Nanobody substitutions against a polymerase beta nucleotidyltransferase domain

The binder covers a mostly helical surface on a polymerase beta nucleotidyltransferase domain-containing protein from Candidatus Collierbacteria. Hydrophobic side chains lie along the helix, with charged residues beside them and in the flanking loops. All structures and binding outcomes here are computed predictions, with nothing measured.

Target: MDARLLSKIKRIIDPIRPRGFKIFMFGSRVRGDNRRYSDIDLGIEGKDRLPIKNHLDLVSAFEDSDLPFKVDIVDFTTVTDKFKLKAKENIIEI

Starting nanobody: QVQLQESGGGLVQAGGSLRLSCAASGNVSSRDGYGWYRQAPGKEREFVAAIDYLGITYYADSVKGRFTISRDNAKNTVYLQMNSLKPEDTAVYYCASESSQYWGQGTQVTVSS

Co-folded model of the target and the binder:
């Protein structure tokens, strides 16, 4: 995992980090089977669904950033249990 | 992947009204929330309004009581009704969704004094 990429992601998130939510990277970039330009998958999980403004602010921040990758932001309260179990096999906390 | 297209902007006198539309296409979900951001020349993009999948709305303080966000899930369209417009509302308006990836061209709103 590229330490510079992780540092950039944390820098984008930290000013707008929602209270009470865990944020983690999952998917191919964590498993190590990603393509060079693959999407970055970020999972967000709290007790309840992430409020819409917090979600949109995260989307907006990544869109306005200099990261050359699409960042998918997935609220884990909205996914199936099967998806959640599979994704959490390999994560990197952010 | 969801694509968003803004429309409905234009030139209006202060005190006037405009209705912006945001048409969503592609892999659209009824469980997505949507919002509006705006950017004036020389300023950073700022939040305007949002509506979640349950229809609960949120507004920036500067637009509360004047702007109303709404959605029509049958048409996959989100609206921003802008009343009592001020010159300070002049900006390019952009819509966003939980699933959108890139800012579009936006729609220009110009409020003359």
């Amino acid at each position: 995992m590229d330490a510079r990429l992780l540092s950039k992601i944390k820098r984008i998130i930290d000013p707008i980090r929602p209270r009470g939510f865990k944020i983690f990277m999952f998917g191919s970039r964590v498993r190590g089977d990603n393509r060079r330009y693959s999407d970055i998958d970020l999972g967000i999980e709290g007790k309840d669904r992430l409020p819409i403004k917090n979600h949109l602010d995260l989307v907006s921040a990544f869109e306005d950033s200099d990261l050359p990758f699409k960042v998918d932001i997935v609220d884990f309260t909205t996914v199936t249990d099967k998806f959640k179990l599979k994704a959490k096999e390999n994560i990197i906390e952010i | 992947q969801v694509q968003l297209q803004e429309s409905g902007g234009g030139l209006v006198q202060a005190g006037g009204s405009l209705r912006l539309s945001c048409a969503a296409s592609g892999n659209v979900s009824s469980r997505d929330g949507y919002g509006w951001y705006r950017q004036a020349p020389g300023k950073e993009r700022e939040f305007v309004a949002a509506i979640d999948y349950l229809g609960i709305t949120y507004y920036a303080d500067s637009v509360k009581g004047r702007f109303t966000i709404s959605r029509d899930n049958a048409k996959n369209t989100v609206y921003l009704q802008m009343n009592s417009l001020k010159p300070e509302d002049t900006a390019v308006y952009y819509c966003a969704s939980e699933s959108s990836q890139y800012w579009g061209q936006g729609t220009q709103v110009t409020v003359s004094s």

Numbering is sequential along each chain, without an antibody scheme. Residues belong to the binder unless identified as the target's. Each candidate is made from and compared with the template, the best design up to that point.

Initially, framework residues Y37 and F47 rest on target L56 and K53, while R45 and W103 engage target D64. CDR2 covers target I52, and CDR3 reaches from target R49 to K70.

According to the structural model, Y58R+E98F greatly decreases binding. In the template, Y58 in CDR2 lies against target I52, while E98 in CDR3 forms a salt bridge with target R49 and a hydrogen bond with target H55. The candidate has no reliable bound structure. A phenyl ring can make neither polar bond and may crowd the helix, but either substitution could be responsible.

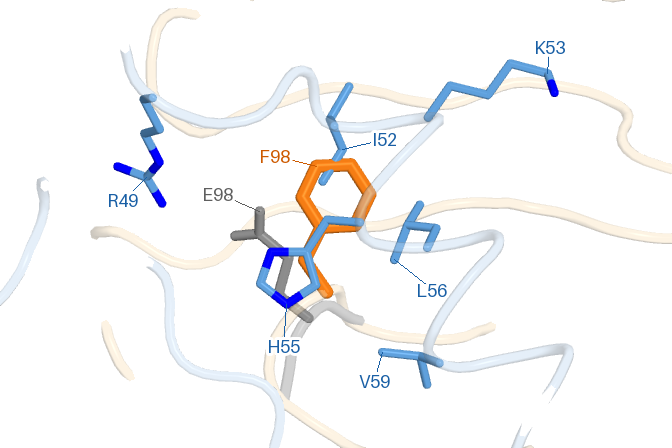
E98F overlaid on the template near target R49, I52, H55 and L56, with the old side chain gray, the new one orange and target residues blue. Only one of the repeated predictions is pictured each time, with dashes for its possible hydrogen bonds; the text follows the consensus of the predictions, so the two can differ.

When introduced into this binder, V28T+Q101T has little predicted effect on binding. Position 28 in CDR1 makes no lasting contact as either residue. In CDR3, threonine rests against target K70 as glutamine does, so that contact appears not to need the longer side chain.

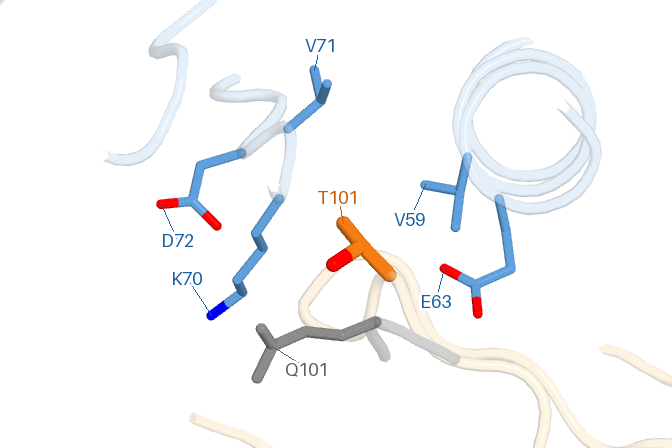
Q101T with target E63, K70, V71 and D72.

For the Y53Q+S97M variant, the computed strength of binding persists. Glutamine at CDR2 position 53 lies against target R49 as tyrosine does, suggesting that the ring is dispensable there. S97 in CDR3 only grazes target L56 and V59, and methionine merely brushes the leucine.

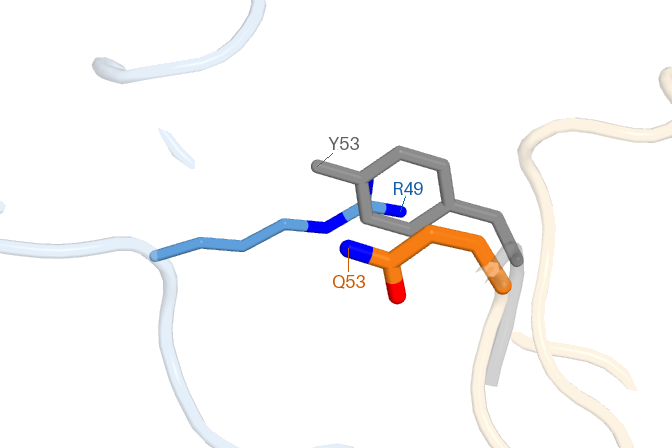
Y53Q beside target R49.

After D52E+S100V, the predicted affinity is lower. Position 52 in CDR2 still sits against target I52, and position 100 in CDR3 still only skims target V59. Both side chains grow without gaining a partner, but the contacts do not explain the loss.

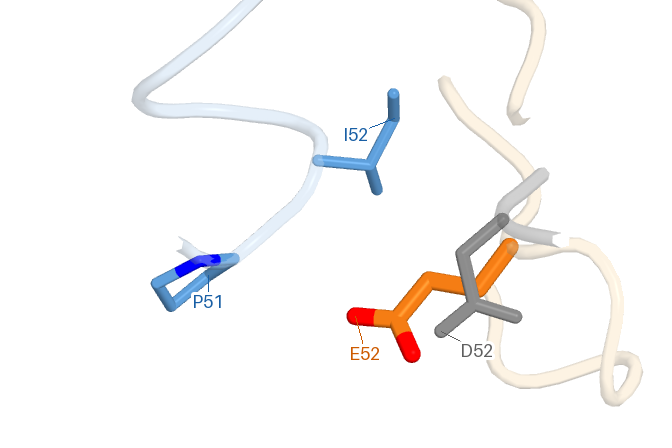
D52E with target P51 and I52.

Due to I56V+E98T, the modelled interaction is reinforced. V56 in CDR2 lightly touches target R49 and I52, where isoleucine has no steady contact. T98 gives up glutamate's salt bridge and hydrogen bond and nestles against target H55 and L56. Target R49 now pairs with D52 and loses its hydrogen bond to the R31 backbone. A compact, partly nonpolar residue may suit the helix better, with D52 supplying the charge, though neither substitution is tested alone. Both enter the template.

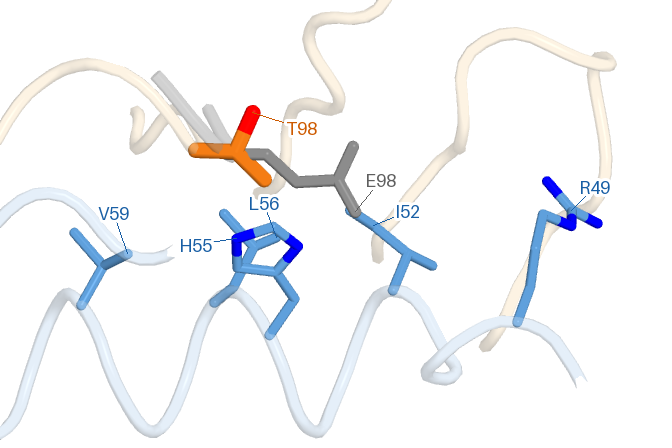
E98T among target R49, I52, H55, L56 and V59.

The predicted interaction between the target and the G35R+V56A variant suffers severely. No dependable pose emerges. G35 in CDR1 sits just within reach of target L56, so arginine plausibly forces bulk and charge against a hydrophobic residue. Alanine may also lose V56's light contacts with target R49 and I52.

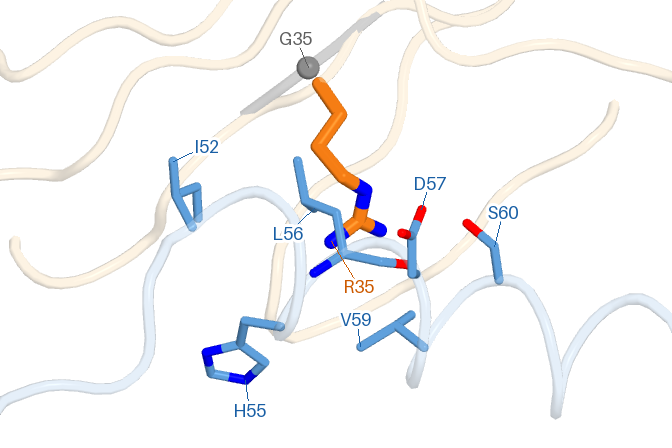
G35R overlaid on the template near target L56, D57 and S60.

In the structural model, Y58W+S97D decreases binding. Tryptophan retains tyrosine's contacts, now target P51 and I52, and adds target K53. Aspartate, like serine, only grazes target L56 and V59. An unpaired charge beside these hydrophobic residues could outweigh the wider contact, or the larger ring could itself fit poorly.

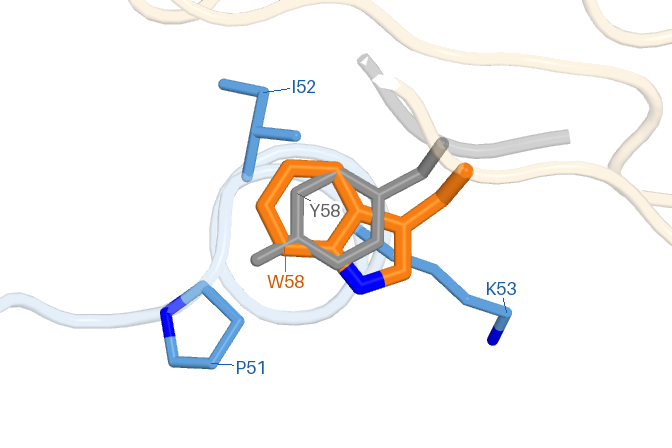
Y58W against target P51, I52 and K53.

Introducing Y58W+T98H is predicted to impair binding sharply. The model cannot place this candidate reliably, whereas the template holds Y58 on target P51 and I52, and T98 on target H55 and L56. Because W58 still allows a bound pose in the previous candidate, suspicion falls on histidine, whose ring may be too wide for the space.

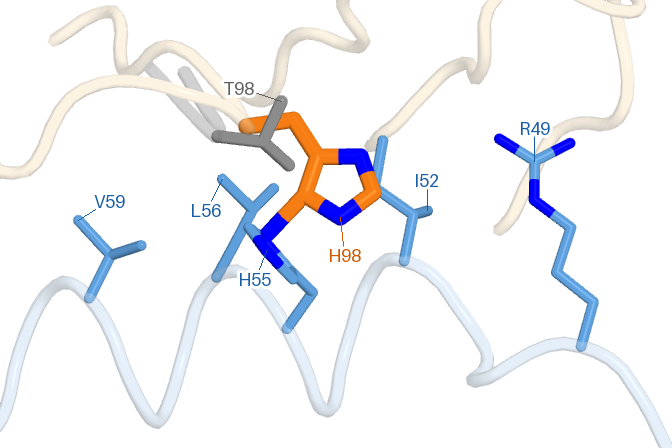
T98H with target I52, H55, L56 and V59.

For G35F+T98S, the computed strength of binding shrinks drastically. There is no trustworthy complex to inspect. Phenylalanine adds a ring where glycine already approaches target L56, and serine lacks a methyl group that may help T98 fit against target H55 and L56. Crowding, lost packing or both could account for the result.

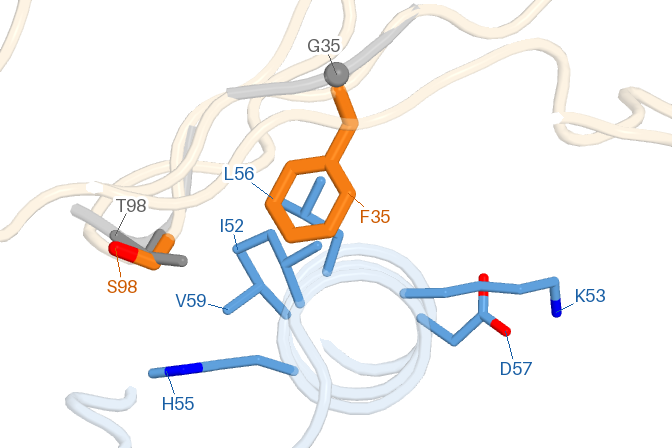
T98S and G35F overlaid on the template around target I52, H55 and L56.

After G33S+Y102P, the expected affinity is lower. S33 in CDR1 settles against target I52, which glycine only brushes. In CDR3, proline lacks the amide hydrogen to keep Y102's backbone bond to target E63. S100 and the Q101 backbone bond to that glutamate instead, while the W103 backbone lets go of it and Q101 loses its bond to the backbone of target V71. The rearranged loop may be the cost, though serine cannot be excluded.

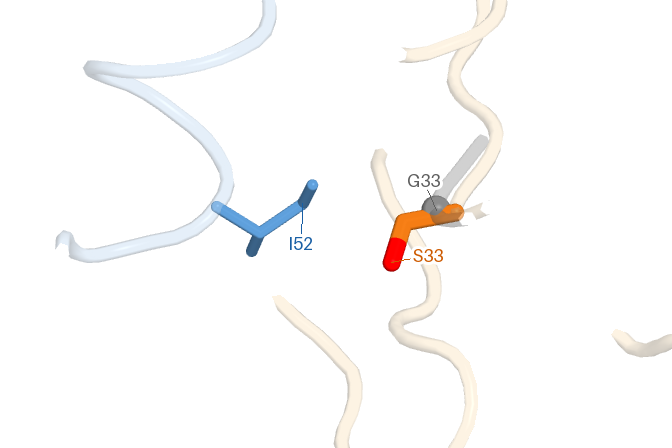
G33S beside target I52.

With Y58K+Q101T, the modelled interaction is reinforced. Lysine trades tyrosine's contacts with target P51 and I52 for one with target K53, presumably through its hydrocarbon stem, since the charges are alike. Threonine gives up glutamine's contacts with target K70 and V71 and just reaches target E63. Q101T appears earlier in a neutral pair, which tentatively points to K58, but the contacts offer no clear reason for the gain. Both substitutions join the template.

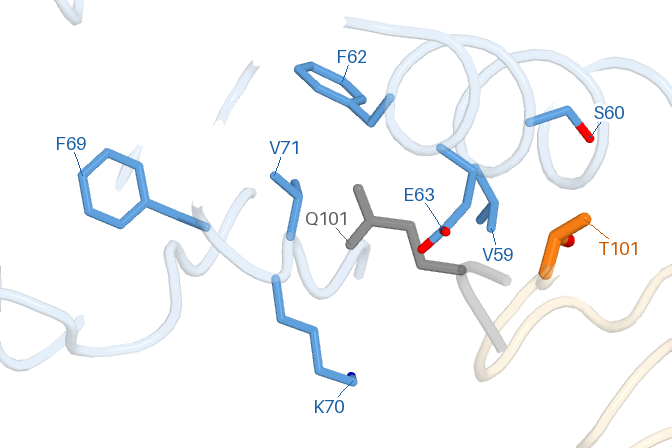
Q101T with target E63, F69, K70 and V71.

The predicted interaction with the I51V+T101R variant is essentially unaffected. Either residue at CDR2 position 51 only skims target I52. Arginine reaches much further than threonine, lying along target K70 and forming a salt bridge with target D72. Such a peripheral ion pair may barely repay the cost of displacing water and ordering a long side chain.

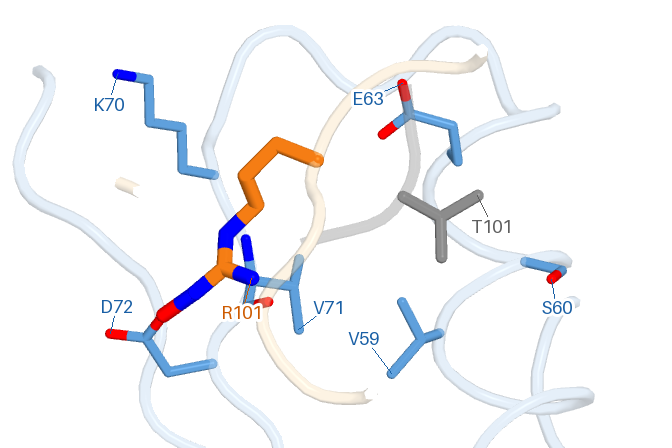
T101R with target E63, K70 and D72.

According to the model, I51W+V56Y decreases binding. Tryptophan touches target I52 no more than isoleucine does, and tyrosine loses valine's light contacts with target R49 and I52. Y102 moves closer against target E63 without compensating. The two rings add little to the interface and may disturb the shape of CDR2.

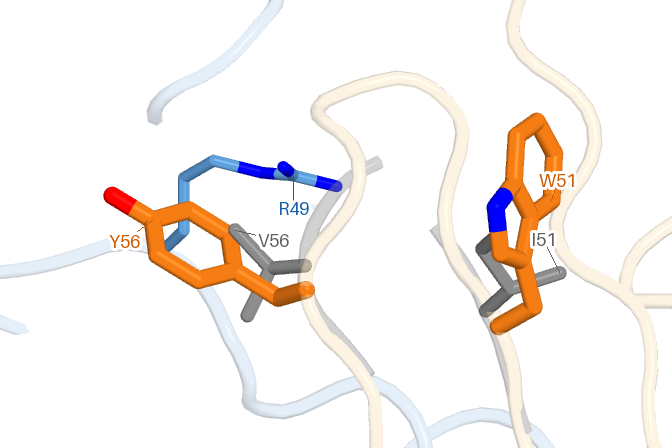
V56Y and I51W with target R49.

In this binder, G35F+T101K severely impairs predicted binding. The candidate finds no convincing pose. In the template, G35 lies near target L56 and T101 near target E63. Position 101 accommodates arginine, which is similarly long and positive, so phenylalanine is the likelier cause. Every candidate that enlarges G35 loses its pose, consistent with a need for space there.

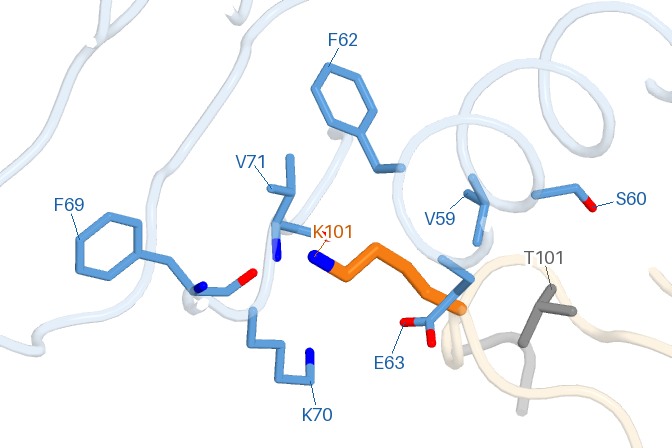
T101K overlaid on the template near target E63, F69 and K70.

For D52Y+Y102R, the computed strength of binding shrinks steeply. D52 pairs with target R49 and rests on target I52, whereas tyrosine only brushes target K53 and D57. Position 102 moves from near target E63 to near target I52, implying that the whole binder shifts. R31 also loses a hydrogen bond to the backbone of target T78, and L54 leaves target R49. Removing the salt bridge is a plausible trigger, although R102 may contribute.

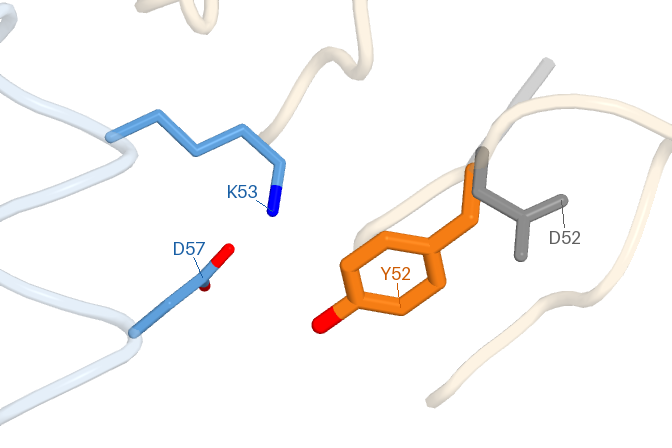
D52Y near target K53 and D57, with the old binder overlaid on the new pose.

After R31K+G55D, the predicted affinity is higher. Lysine in CDR1 keeps arginine's hydrogen bond to the backbone of target T78 and also lies against that residue. Position 55 in CDR2 has no lasting contact before or after. The slimmer lysine may fit more closely, or aspartate may act indirectly through loop shape or charge. The template takes both.

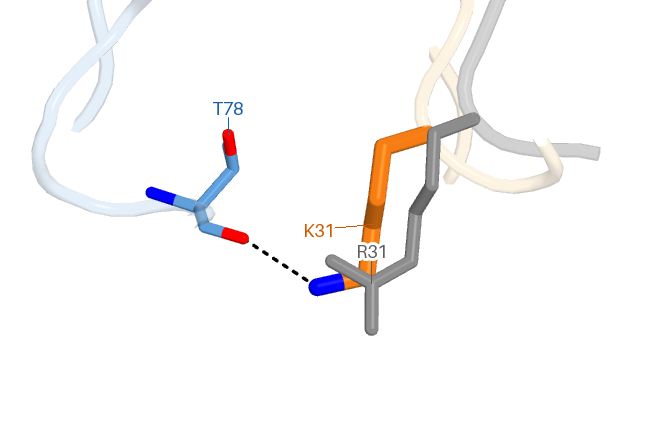
R31K beside target T78.

Due to V56I+T98L, the modelled interaction is undermined. Isoleucine brushes target I52 but loses valine's touch on target R49. Leucine keeps threonine's contacts with target H55 and L56 and adds target I52, yet K31 and Y53 no longer rest on target T78. The extra bulk may nudge the neighboring loops away, though the return to I56 could share responsibility.

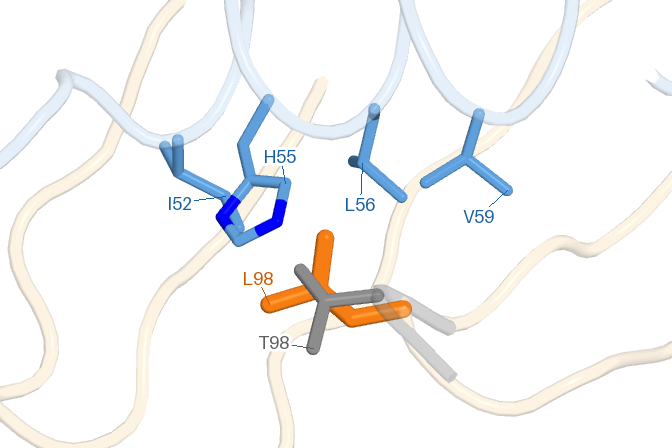
T98L among target I52, H55, L56 and V59.

The best design overall carries R31K+G55D+I56V+Y58K+E98T+Q101T. It is predicted to bind far better than the starting nanobody, with a confidently modelled interface.

Final nanobody: QVQLQESGGGLVQAGGSLRLSCAASGNVSSKDGYGWYRQAPGKEREFVAAIDYLDVTKYADSVKGRFTISRDNAKNTVYLQMNSLKPEDTAVYYCASTSSTYWGQGTQVTVSS

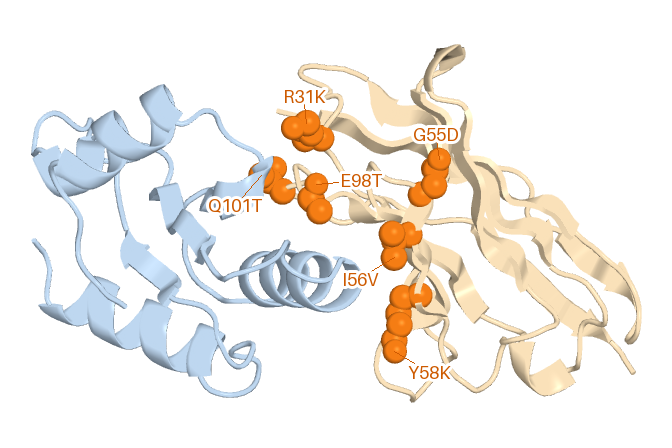
The final complex, with the target pale blue, the binder pale orange and side chains that differ from the start as orange spheres.

The predictions favor a close fit around target I52, H55 and L56, with glycine at 35, compact threonine at 98 and A50 against the isoleucine. They favor aspartate at 52 to pair with target R49, flanked by Y53 and L54. The best design also has valine at 56, lysine at 58 against target K53, and lysine at 31 against target T78, each inferred from paired substitutions.

The framework contacts persist from start to finish, although no candidate tests them: Y37 on target L56 and D57, F47 on target K53, R45 paired with target D64, and W103 across target S60, E63 and D64. Position 102 appears to need a backbone able to donate a hydrogen bond to target E63, while 101 accepts varied polar side chains. The predictions argue against bulk at 35, rings or leucine at 98, replacing D52, and proline at 102. Added contacts alone do not signal better predicted binding on this surface.